Client: The target is a response regulatory domain-containing protein from Bacteroidota, possibly just one domain of it: MGKTILITEDDTSNIKYFNELLEDSMANILIAKTGTEAITFVKENKNIDIVLMDIQLPDMTGYETTKRIKEIRKDLPVIAQTANAMHDDKQKALNAGCDAYISKPINSEMLYSLINKLLG

My starting binder is this nanobody: DVQLVESGGGLVQAGGSLRLSCAASGFTFSNYDMYWGRQAPGKGREWVSGIEYEDGDTAYASSVKGRFTISRDNAKNTLYLQMNNLKPEDTALYYCVKNILGGVFLLGNLPGLQYWGQGTQVTVSS

In silico complex, binder last:
């Protein structure tokens, strides 16, 4: 309750999907459409509790974005997400400083469970 | 009840090898990603390696990559860690770790998402 989730997503349909998924969660949602915007949100919002990081962003990779975010707040949980899982993607996410990895599509049950376990 | 029972630890000289085992029960082992973690004296818990249940993709902490190999035998509900070229800094209590959620591959310590076993001690003398 009262937790803030930063979601990186540049696809309007996916943004709508996340907003609908989390409508009843009582969480505060911030949406960043670019890696640069996500970094700015982390700098400006000390109350962000968790990041859902799309690895494919229009201006940089989510891995590079994560490295920059971890330089600002090392303890901020970052969950990598991607539709195009490739061999060694888990290792790449680990090397970037991500704390977990999820393949798309993300269903509501998994997302609520993740939020509740991490932030409850 | 979830049970994770580690074994195979011991005292070994630097450069040596050990193979850890984790017997899992109380859940459908083949449906969950599994991990090894460790805790050295006076230090926090460290994520060591993980293995995905579906395609067996793996990841390793930089401190152990190339020396340790995680594997699983789903028919025996058993997780393994082959540790080669051991160093004194590998001395730690080694834990078998289960993700509480399916569909999320853990890459670090996320309190509330992990179930840790009791551990097996590995001591590497120089």
């Amino acid at each position: 309750m009262g937790k803030t989730i930063l979601i990186t997503e540049d696809d309007t349909s996916n943004i709508k999907y996340f907003n609908e998924l989390l409508e009843d969660s009582m969480a505060n949602i911030l949406i960043a459409k670019t890696g640069t915007e996500a970094i700015t949100f982390v700098k400006e919002n000390k109350n962000i509790d968790i990041v859902l990081m799309d690895i494919q962003l229009p201006d940089m990779t989510g891995y590079e974005t994560t490295k920059r975010i971890k330089e600002i707040r090392k303890d901020l949980p970052v969950i990598a997400q991607t539709a195009n899982a490739m061999h060694d993607d888990k290792q790449k996410a680990l090397n970037a400083g991500c704390d977990a990895y999820i393949s798309k599509p993300i269903n509501s049950e998994m997302l609520y469970s993740l939020i509740n376990k991490l932030l409850g | 009840d979830v049970q994770l029972v580690e074994s195979g630890g011991g005292l070994v000289q630097a450069g040596g090898s050990l193979r850890l085992s984790c017997a899992a029960s109380g859940f459908t082992f083949s449906n969950y990603d599994m991990y090894w973690g460790r805790q050295a004296p006076g230090k926090g818990r460290e994520w060591v390696s993980g293995i995905e249940y579906e395609d067996g993709d793996t990841a390793y902490a930089s401190s152990v990559k190339g020396r340790f190999t995680i594997s699983r035998d789903n028919a025996k509900n058993t997780l393994y860690l082959q540790m080669n070229n051991l160093k004194p800094e590998d001395t730690a209590l080694y834990y078998c770790v289960k993700n509480i959620l399916g569909g999320v591959f853990l890459l670090g310590n996320l309190p509330g998402l992990q179930y840790w076993g009791q551990g097996t001690q590995v001591t590497v003398s120089s």

How does it sit, numbering each chain sequentially?

Consultant: Nothing here is measured in a lab: both the structures and the outcomes are computed. The binder's CDR3 lays L101, V104, L110 and L113 across a largely hydrophobic surface that includes target I102, M110, L114 and L118. Binder F105 and L107 form backbone hydrogen bonds with target strand residues Y101 and D99. Beside them, CDR2 and nearby framework residues meet the target helix carrying K90, Q91 and L94. There, binder E52 forms a salt bridge with target K90, while binder D57 lies near the like charge of target D88.

Client: Which way does affinity move with L107→P/G112→S?

Consultant: Sharply downward, in the prediction. In CDR3, L107 nestles among target A93, L94, C98 and their neighbours, while G112 only grazes target K117. The variant has no reliable pose. Proline lacks a backbone NH and may disrupt the pairing with target D99, though the two substitutions cannot be separated. The starting design remains the baseline.

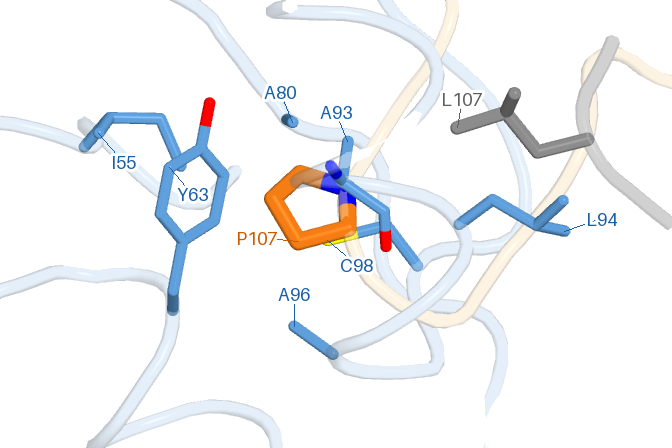
L107→P laid onto the earlier pose near target A93, L94 and C98, with the old side chain gray, the new one orange and target residues blue. Each close-up shows one of several predicted models, with close polar atoms joined by dashes; the discussion ignores those that don't recur across predictions.

Client: Is A59→S an upgrade over the baseline?

Consultant: No, it's a large predicted downgrade. A59 in CDR2 rests against target K90 and Q91, and with serine the binder cannot be placed with confidence. The added hydroxyl may be costly to bury in a snug spot that suits a methyl group.

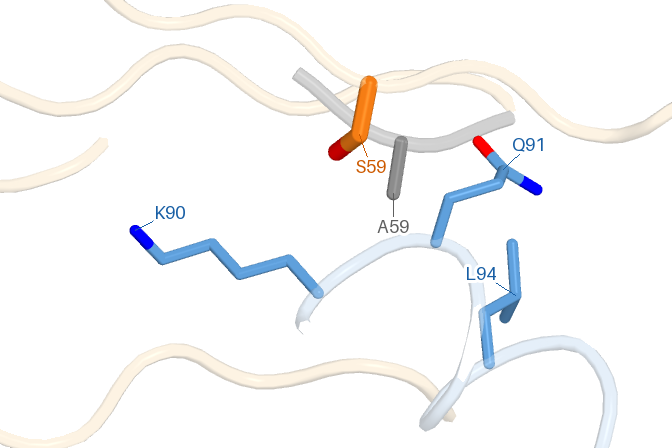
A59→S beside target K90, Q91 and L94.

Client: Does V104→L/L106→I make the binder stickier?

Consultant: No, it's modelled as about equally sticky, so neither is kept. CDR3 position 104 retains target I102 and trades M110 for A100, while binder position 106 still only skims target D99 and A100. It looks like an even exchange of hydrophobic contacts, although opposing effects could be cancelling.

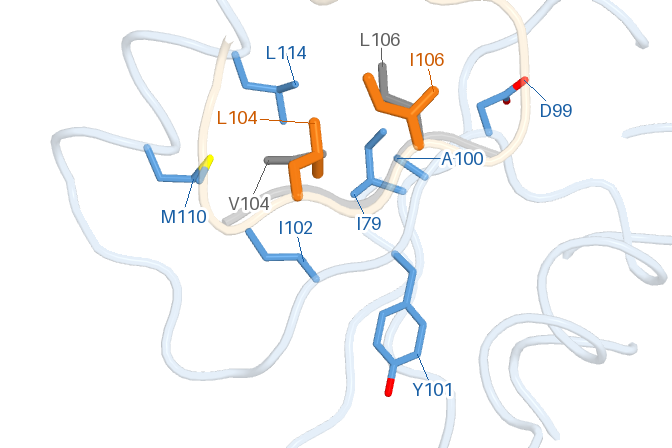
V104→L/L106→I with target D99, A100, I102 and M110.

Client: Predict how F105→Y shifts affinity.

Consultant: Downward; predicted affinity drops a long way. F105 in CDR3 leans on target K90 and pairs its backbone with target Y101. Tyrosine adds just a hydroxyl, yet no dependable pose remains, which suggests the site cannot accommodate a longer ring with a polar tip.

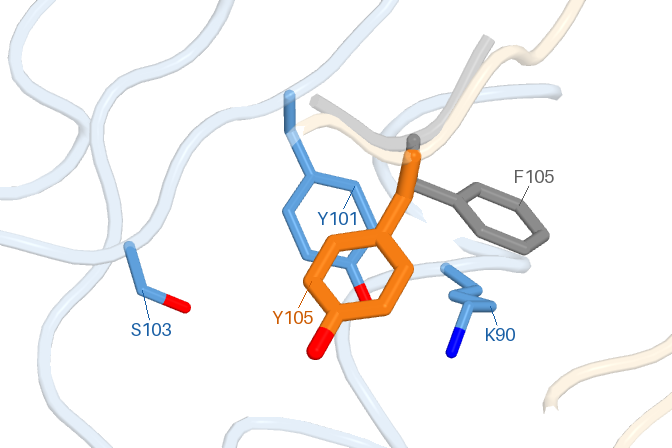
F105→Y near target K90, Y101 and S103.

Client: Does D57→S/F105→L do anything to binding at all?

Consultant: Yes, it greatly weakens computed binding. Serine removes the CDR2 charge near target D88, and leucine removes the ring against target K90. With both changed and the pose uncertain, this variant alone cannot assign the loss to either.

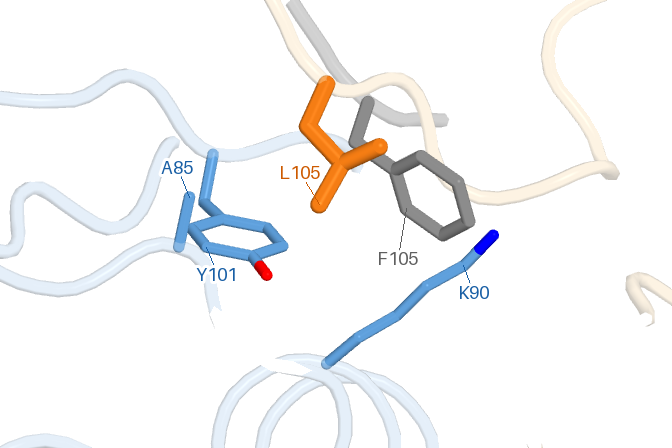
The F105→L substitution of this pair, with target A85, K90 and Y101.

Client: Where does affinity go with D57→Y?

Consultant: Nowhere; the prediction stays about put. Tyrosine removes the repulsion with target D88, lies against H87 and K90, and hydrogen-bonds to Q91. Binder D55 also gains a hydrogen bond to target H87 and a salt bridge to K90. However, binder A59 loses its packing and Y60 its hydrogen bond to target Q91. Gains and losses seem to balance, and the baseline keeps D57.

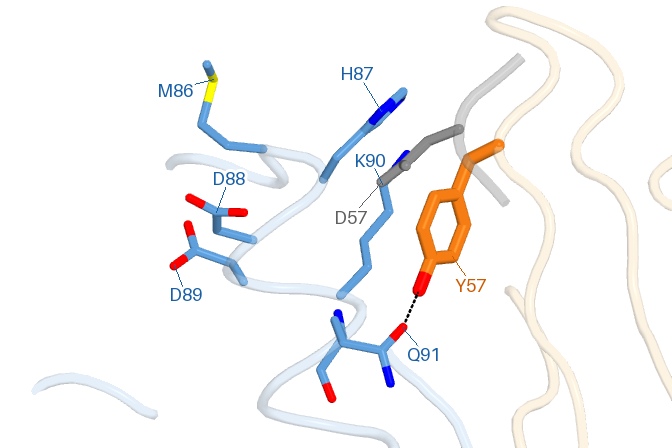
D57→Y among target H87, D88, K90 and Q91.

Client: Would F105→Q/G108→P be an upgrade?

Consultant: No, a steep downgrade is predicted, with no trustworthy pose. Glutamine puts a polar group where the ring meets target K90. Proline stiffens CDR3 where glycine lightly brushes target D99. Either could unsettle the stretch that pairs with the target strand.

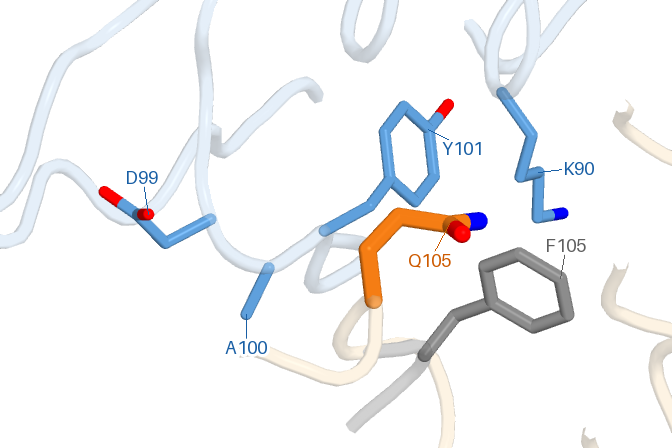
F105→Q from this pair, laid onto the earlier pose by target K90, D99, A100 and Y101.

Client: Is the binder stickier with G102→F?

Consultant: No, it's expected to be about as sticky, so the baseline stands. This CDR3 position hardly reaches target M110 with either residue, so the ring adds little packing. A salt bridge appears between binder D57 and target K90, without a clear benefit.

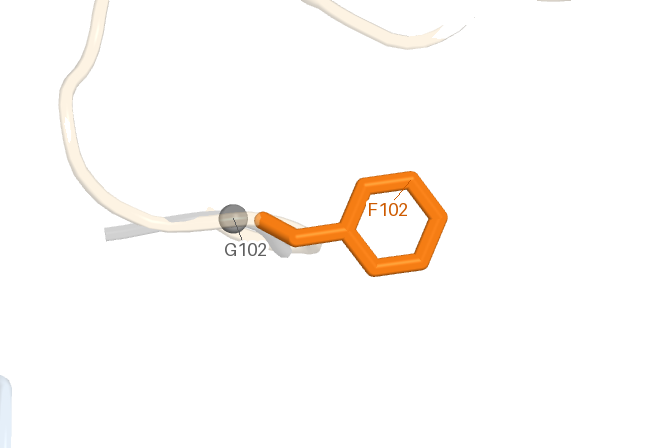
G102→F, with no target residue close enough to be drawn.

Client: What shift do you predict for D57→Y/L113→F?

Consultant: Downward; modelled affinity falls, and the pose becomes uncertain. L113 in CDR3 sits against target K117 and L118. Since D57→Y alone is neutral, I suspect the bulkier, flatter phenylalanine fits that helix poorly, though the combination could also matter.

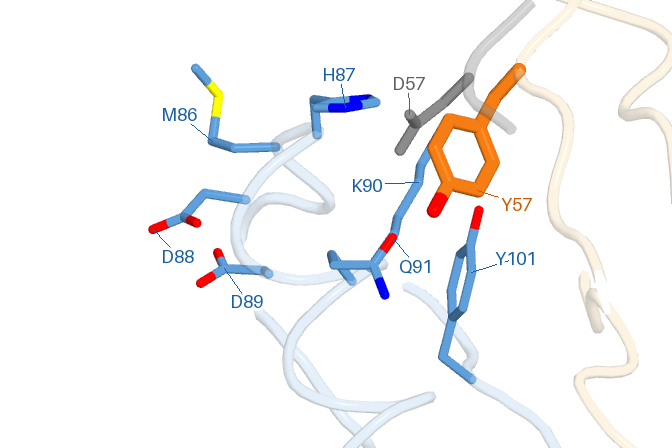
The D57→Y substitution of this pair, near target H87, D88, K90 and Q91.

Client: Does L106→N have any effect on binding?

Consultant: Yes, it's predicted to weaken it severely, leaving no convincing pose. L106 scarcely meets target D99 and A100, so direct contacts don't explain this. A hydrophobic side chain here may help hold CDR3 in shape between F105 and L107.

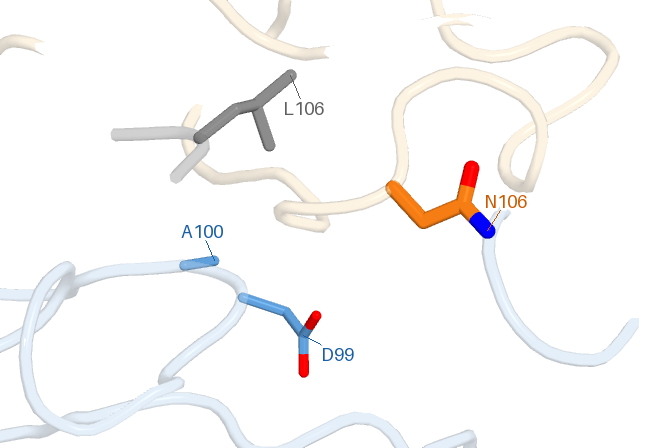
L106→N laid onto the earlier pose beside target D99 and A100.

Client: In which direction does L107→F move affinity?

Consultant: Neither; computed affinity holds about level, and leucine stays. Phenylalanine keeps the same target neighbours and the backbone bond to D99, and also reaches target Y101. Binder D57 gains bonds to target K90, while binder L110 loses touch with target D99. The pocket apparently accepts a larger hydrophobic residue without rewarding it.

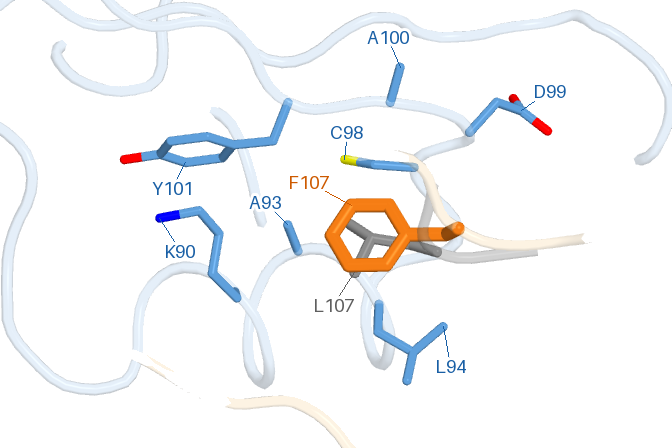
L107→F among target A93, L94, C98, D99 and Y101.

Client: Is F105→L on its own an upgrade?

Consultant: No, it's a major downgrade in the prediction, with no settled pose. This substitution is therefore enough to account for the loss with D57→S/F105→L. Being hydrophobic seems insufficient here: the flat phenyl ring probably fits along target K90 in a way that branched leucine cannot.

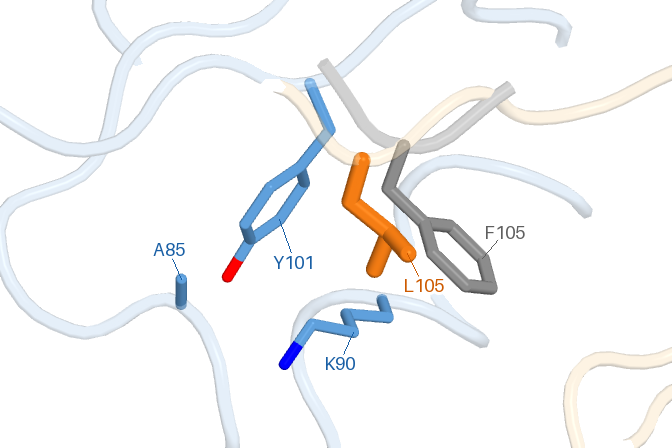
F105→L alone, with target A85, K90 and Y101.

Client: Does D57→E/G108→S make it stickier?

Consultant: Yes, it's predicted to be stickier, and this becomes the baseline. The longer E57 is still near target D88, but now forms a salt bridge with K90 and hydrogen bonds to the backbone of D89 and K90. Binder E52 also settles against that lysine. In CDR3, S108 turns a glancing contact with target D99 into packing and hydrogen bonding, including a backbone-to-backbone bond that plausibly extends the strand pairing. Either substitution, or both, could supply the gain.

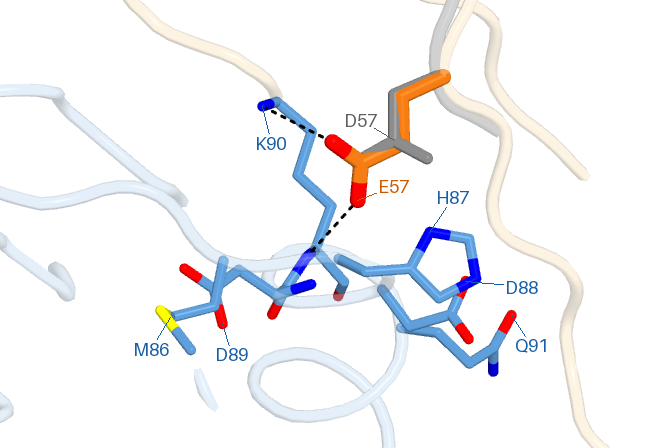
The D57→E substitution of this pair, with target D88, D89 and K90.

Client: Predict which way L106→I shifts affinity from there.

Consultant: Upward; expected affinity rises, and I106 joins the baseline. Its contact with target D99 and A100 stays marginal, so the contacts offer no explanation. Beta-branched isoleucine may favor an extended backbone while remaining hydrophobic. The earlier neutral variant containing it also carries V104→L and lacks E57 and S108, so context may matter.

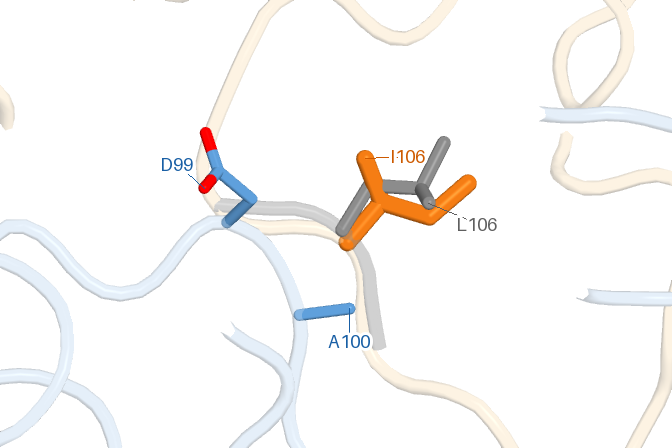
L106→I beside target D99 and A100.

Client: Does G102→L do anything to binding?

Consultant: Yes, it strengthens modelled binding and is carried forward. Leucine, like glycine, only grazes target M110, so again the contacts don't show why. It might steady the loop, but simply replacing glycine may not suffice, since phenylalanine is neutral on the earlier baseline.

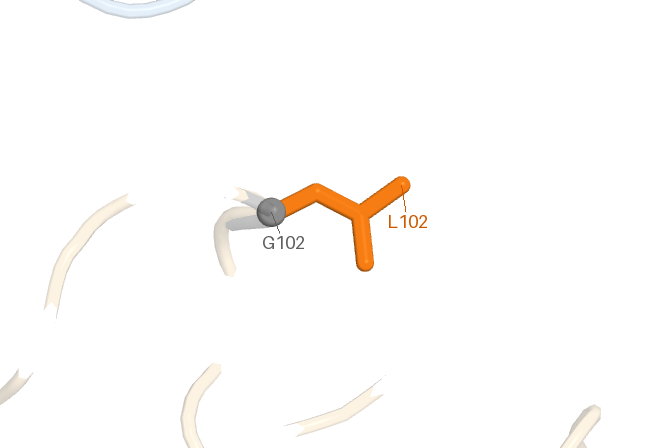
G102→L, with no target residue near enough to appear.

Client: Which way does affinity go with G112→A/L113→M?

Consultant: Far downward, by the prediction, so neither is kept. A112 gains contact with target K117, but M113 has no stable hold on the target, whereas L113 in the baseline rests on target L114, K117 and L118. Losing that hydrophobic anchor is the likely cause, although alanine could contribute by reshaping the loop.

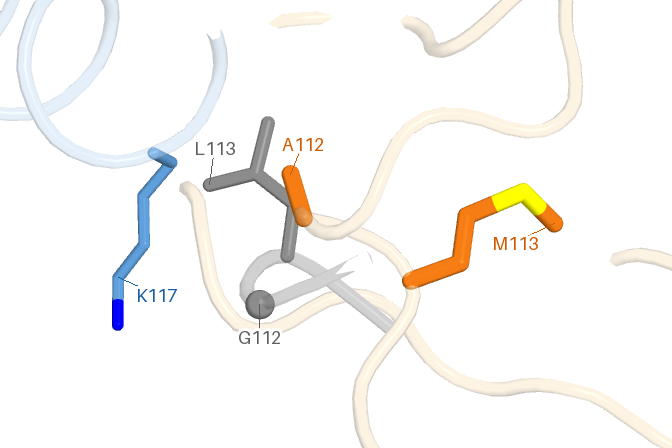
G112→A/L113→M near target K117, with the old binder laid onto the new pose.

Client: Is I106→H an upgrade over the baseline?

Consultant: No, it's a large computed downgrade, and the binder has no reliable placement. There is little contact with target D99 and A100 to lose. Like asparagine, histidine is more polar, which supports the idea that the loop itself needs an aliphatic residue here.

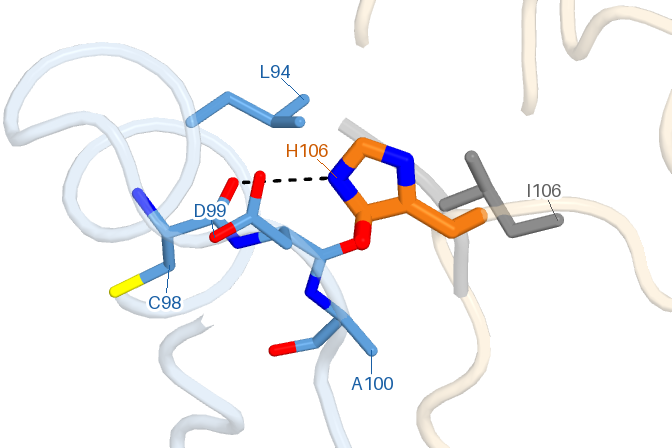
I106→H near target L94, C98, D99 and A100.

Client: Does E57→D make the binder any stickier?

Consultant: No, about equally sticky in the prediction, so E57 stays. The shorter aspartate gives up the salt bridge and hydrogen bonds around target D89 and K90, and sits near the like charge of D88. That this costs so little suggests S108 supplies much of the gain from D57→E/G108→S, though the baseline has changed since that variant.

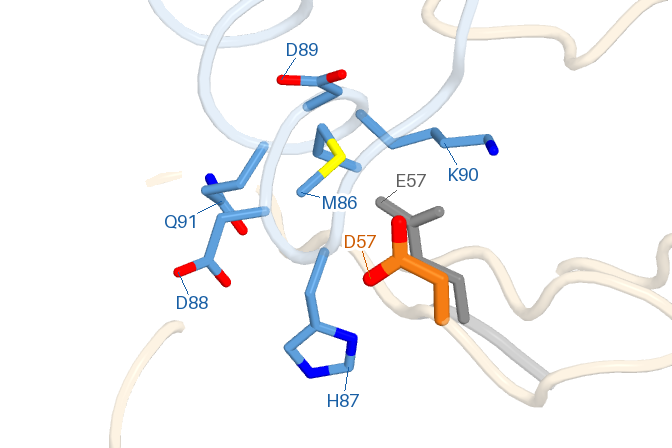
E57→D with target D88, D89 and K90.

Client: Which design comes out best overall?

Consultant: The one carrying D57→E/G102→L/L106→I/G108→S, which has a confident modelled interface and is predicted to bind far better than the start: DVQLVESGGGLVQAGGSLRLSCAASGFTFSNYDMYWGRQAPGKGREWVSGIEYEDGETAYASSVKGRFTISRDNAKNTLYLQMNNLKPEDTALYYCVKNILLGVFILSNLPGLQYWGQGTQVTVSS

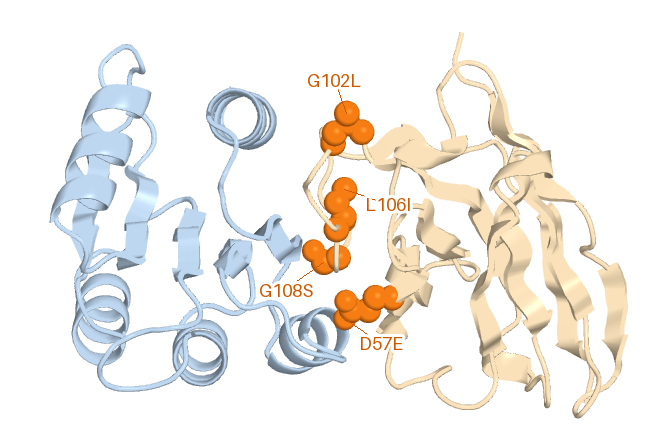
The whole final complex, with the target pale blue, the binder pale orange and the side chains that differ from the start as orange spheres.

Client: So what does this target want from a binder?

Consultant: The predictions favor a CDR3 that pairs its backbone with the target strand from D99 to Y101 and covers the flanking helices with hydrophobic side chains. On the binder, that means phenylalanine at 105 against target K90, leucine or phenylalanine at 107 by target A93 and L94, probably serine at 108 to bond with target D99, and leucine at 113 against target L114, K117 and L118. They also favor isoleucine at binder 106 and leucine at 102, although these hardly contact the target. In CDR2, they favor alanine at 59, while 57 tolerates aspartate, glutamate or tyrosine.

They disfavor polar residues at binder 106, serine at 59, and even close relatives of phenylalanine at 105. Proline at 107 or 108 and replacements for L113 also look risky, though that evidence comes only from paired substitutions. Extra contacts alone do not reliably improve predicted binding, so preserve the strand pairing and the hydrophobic fit around it first.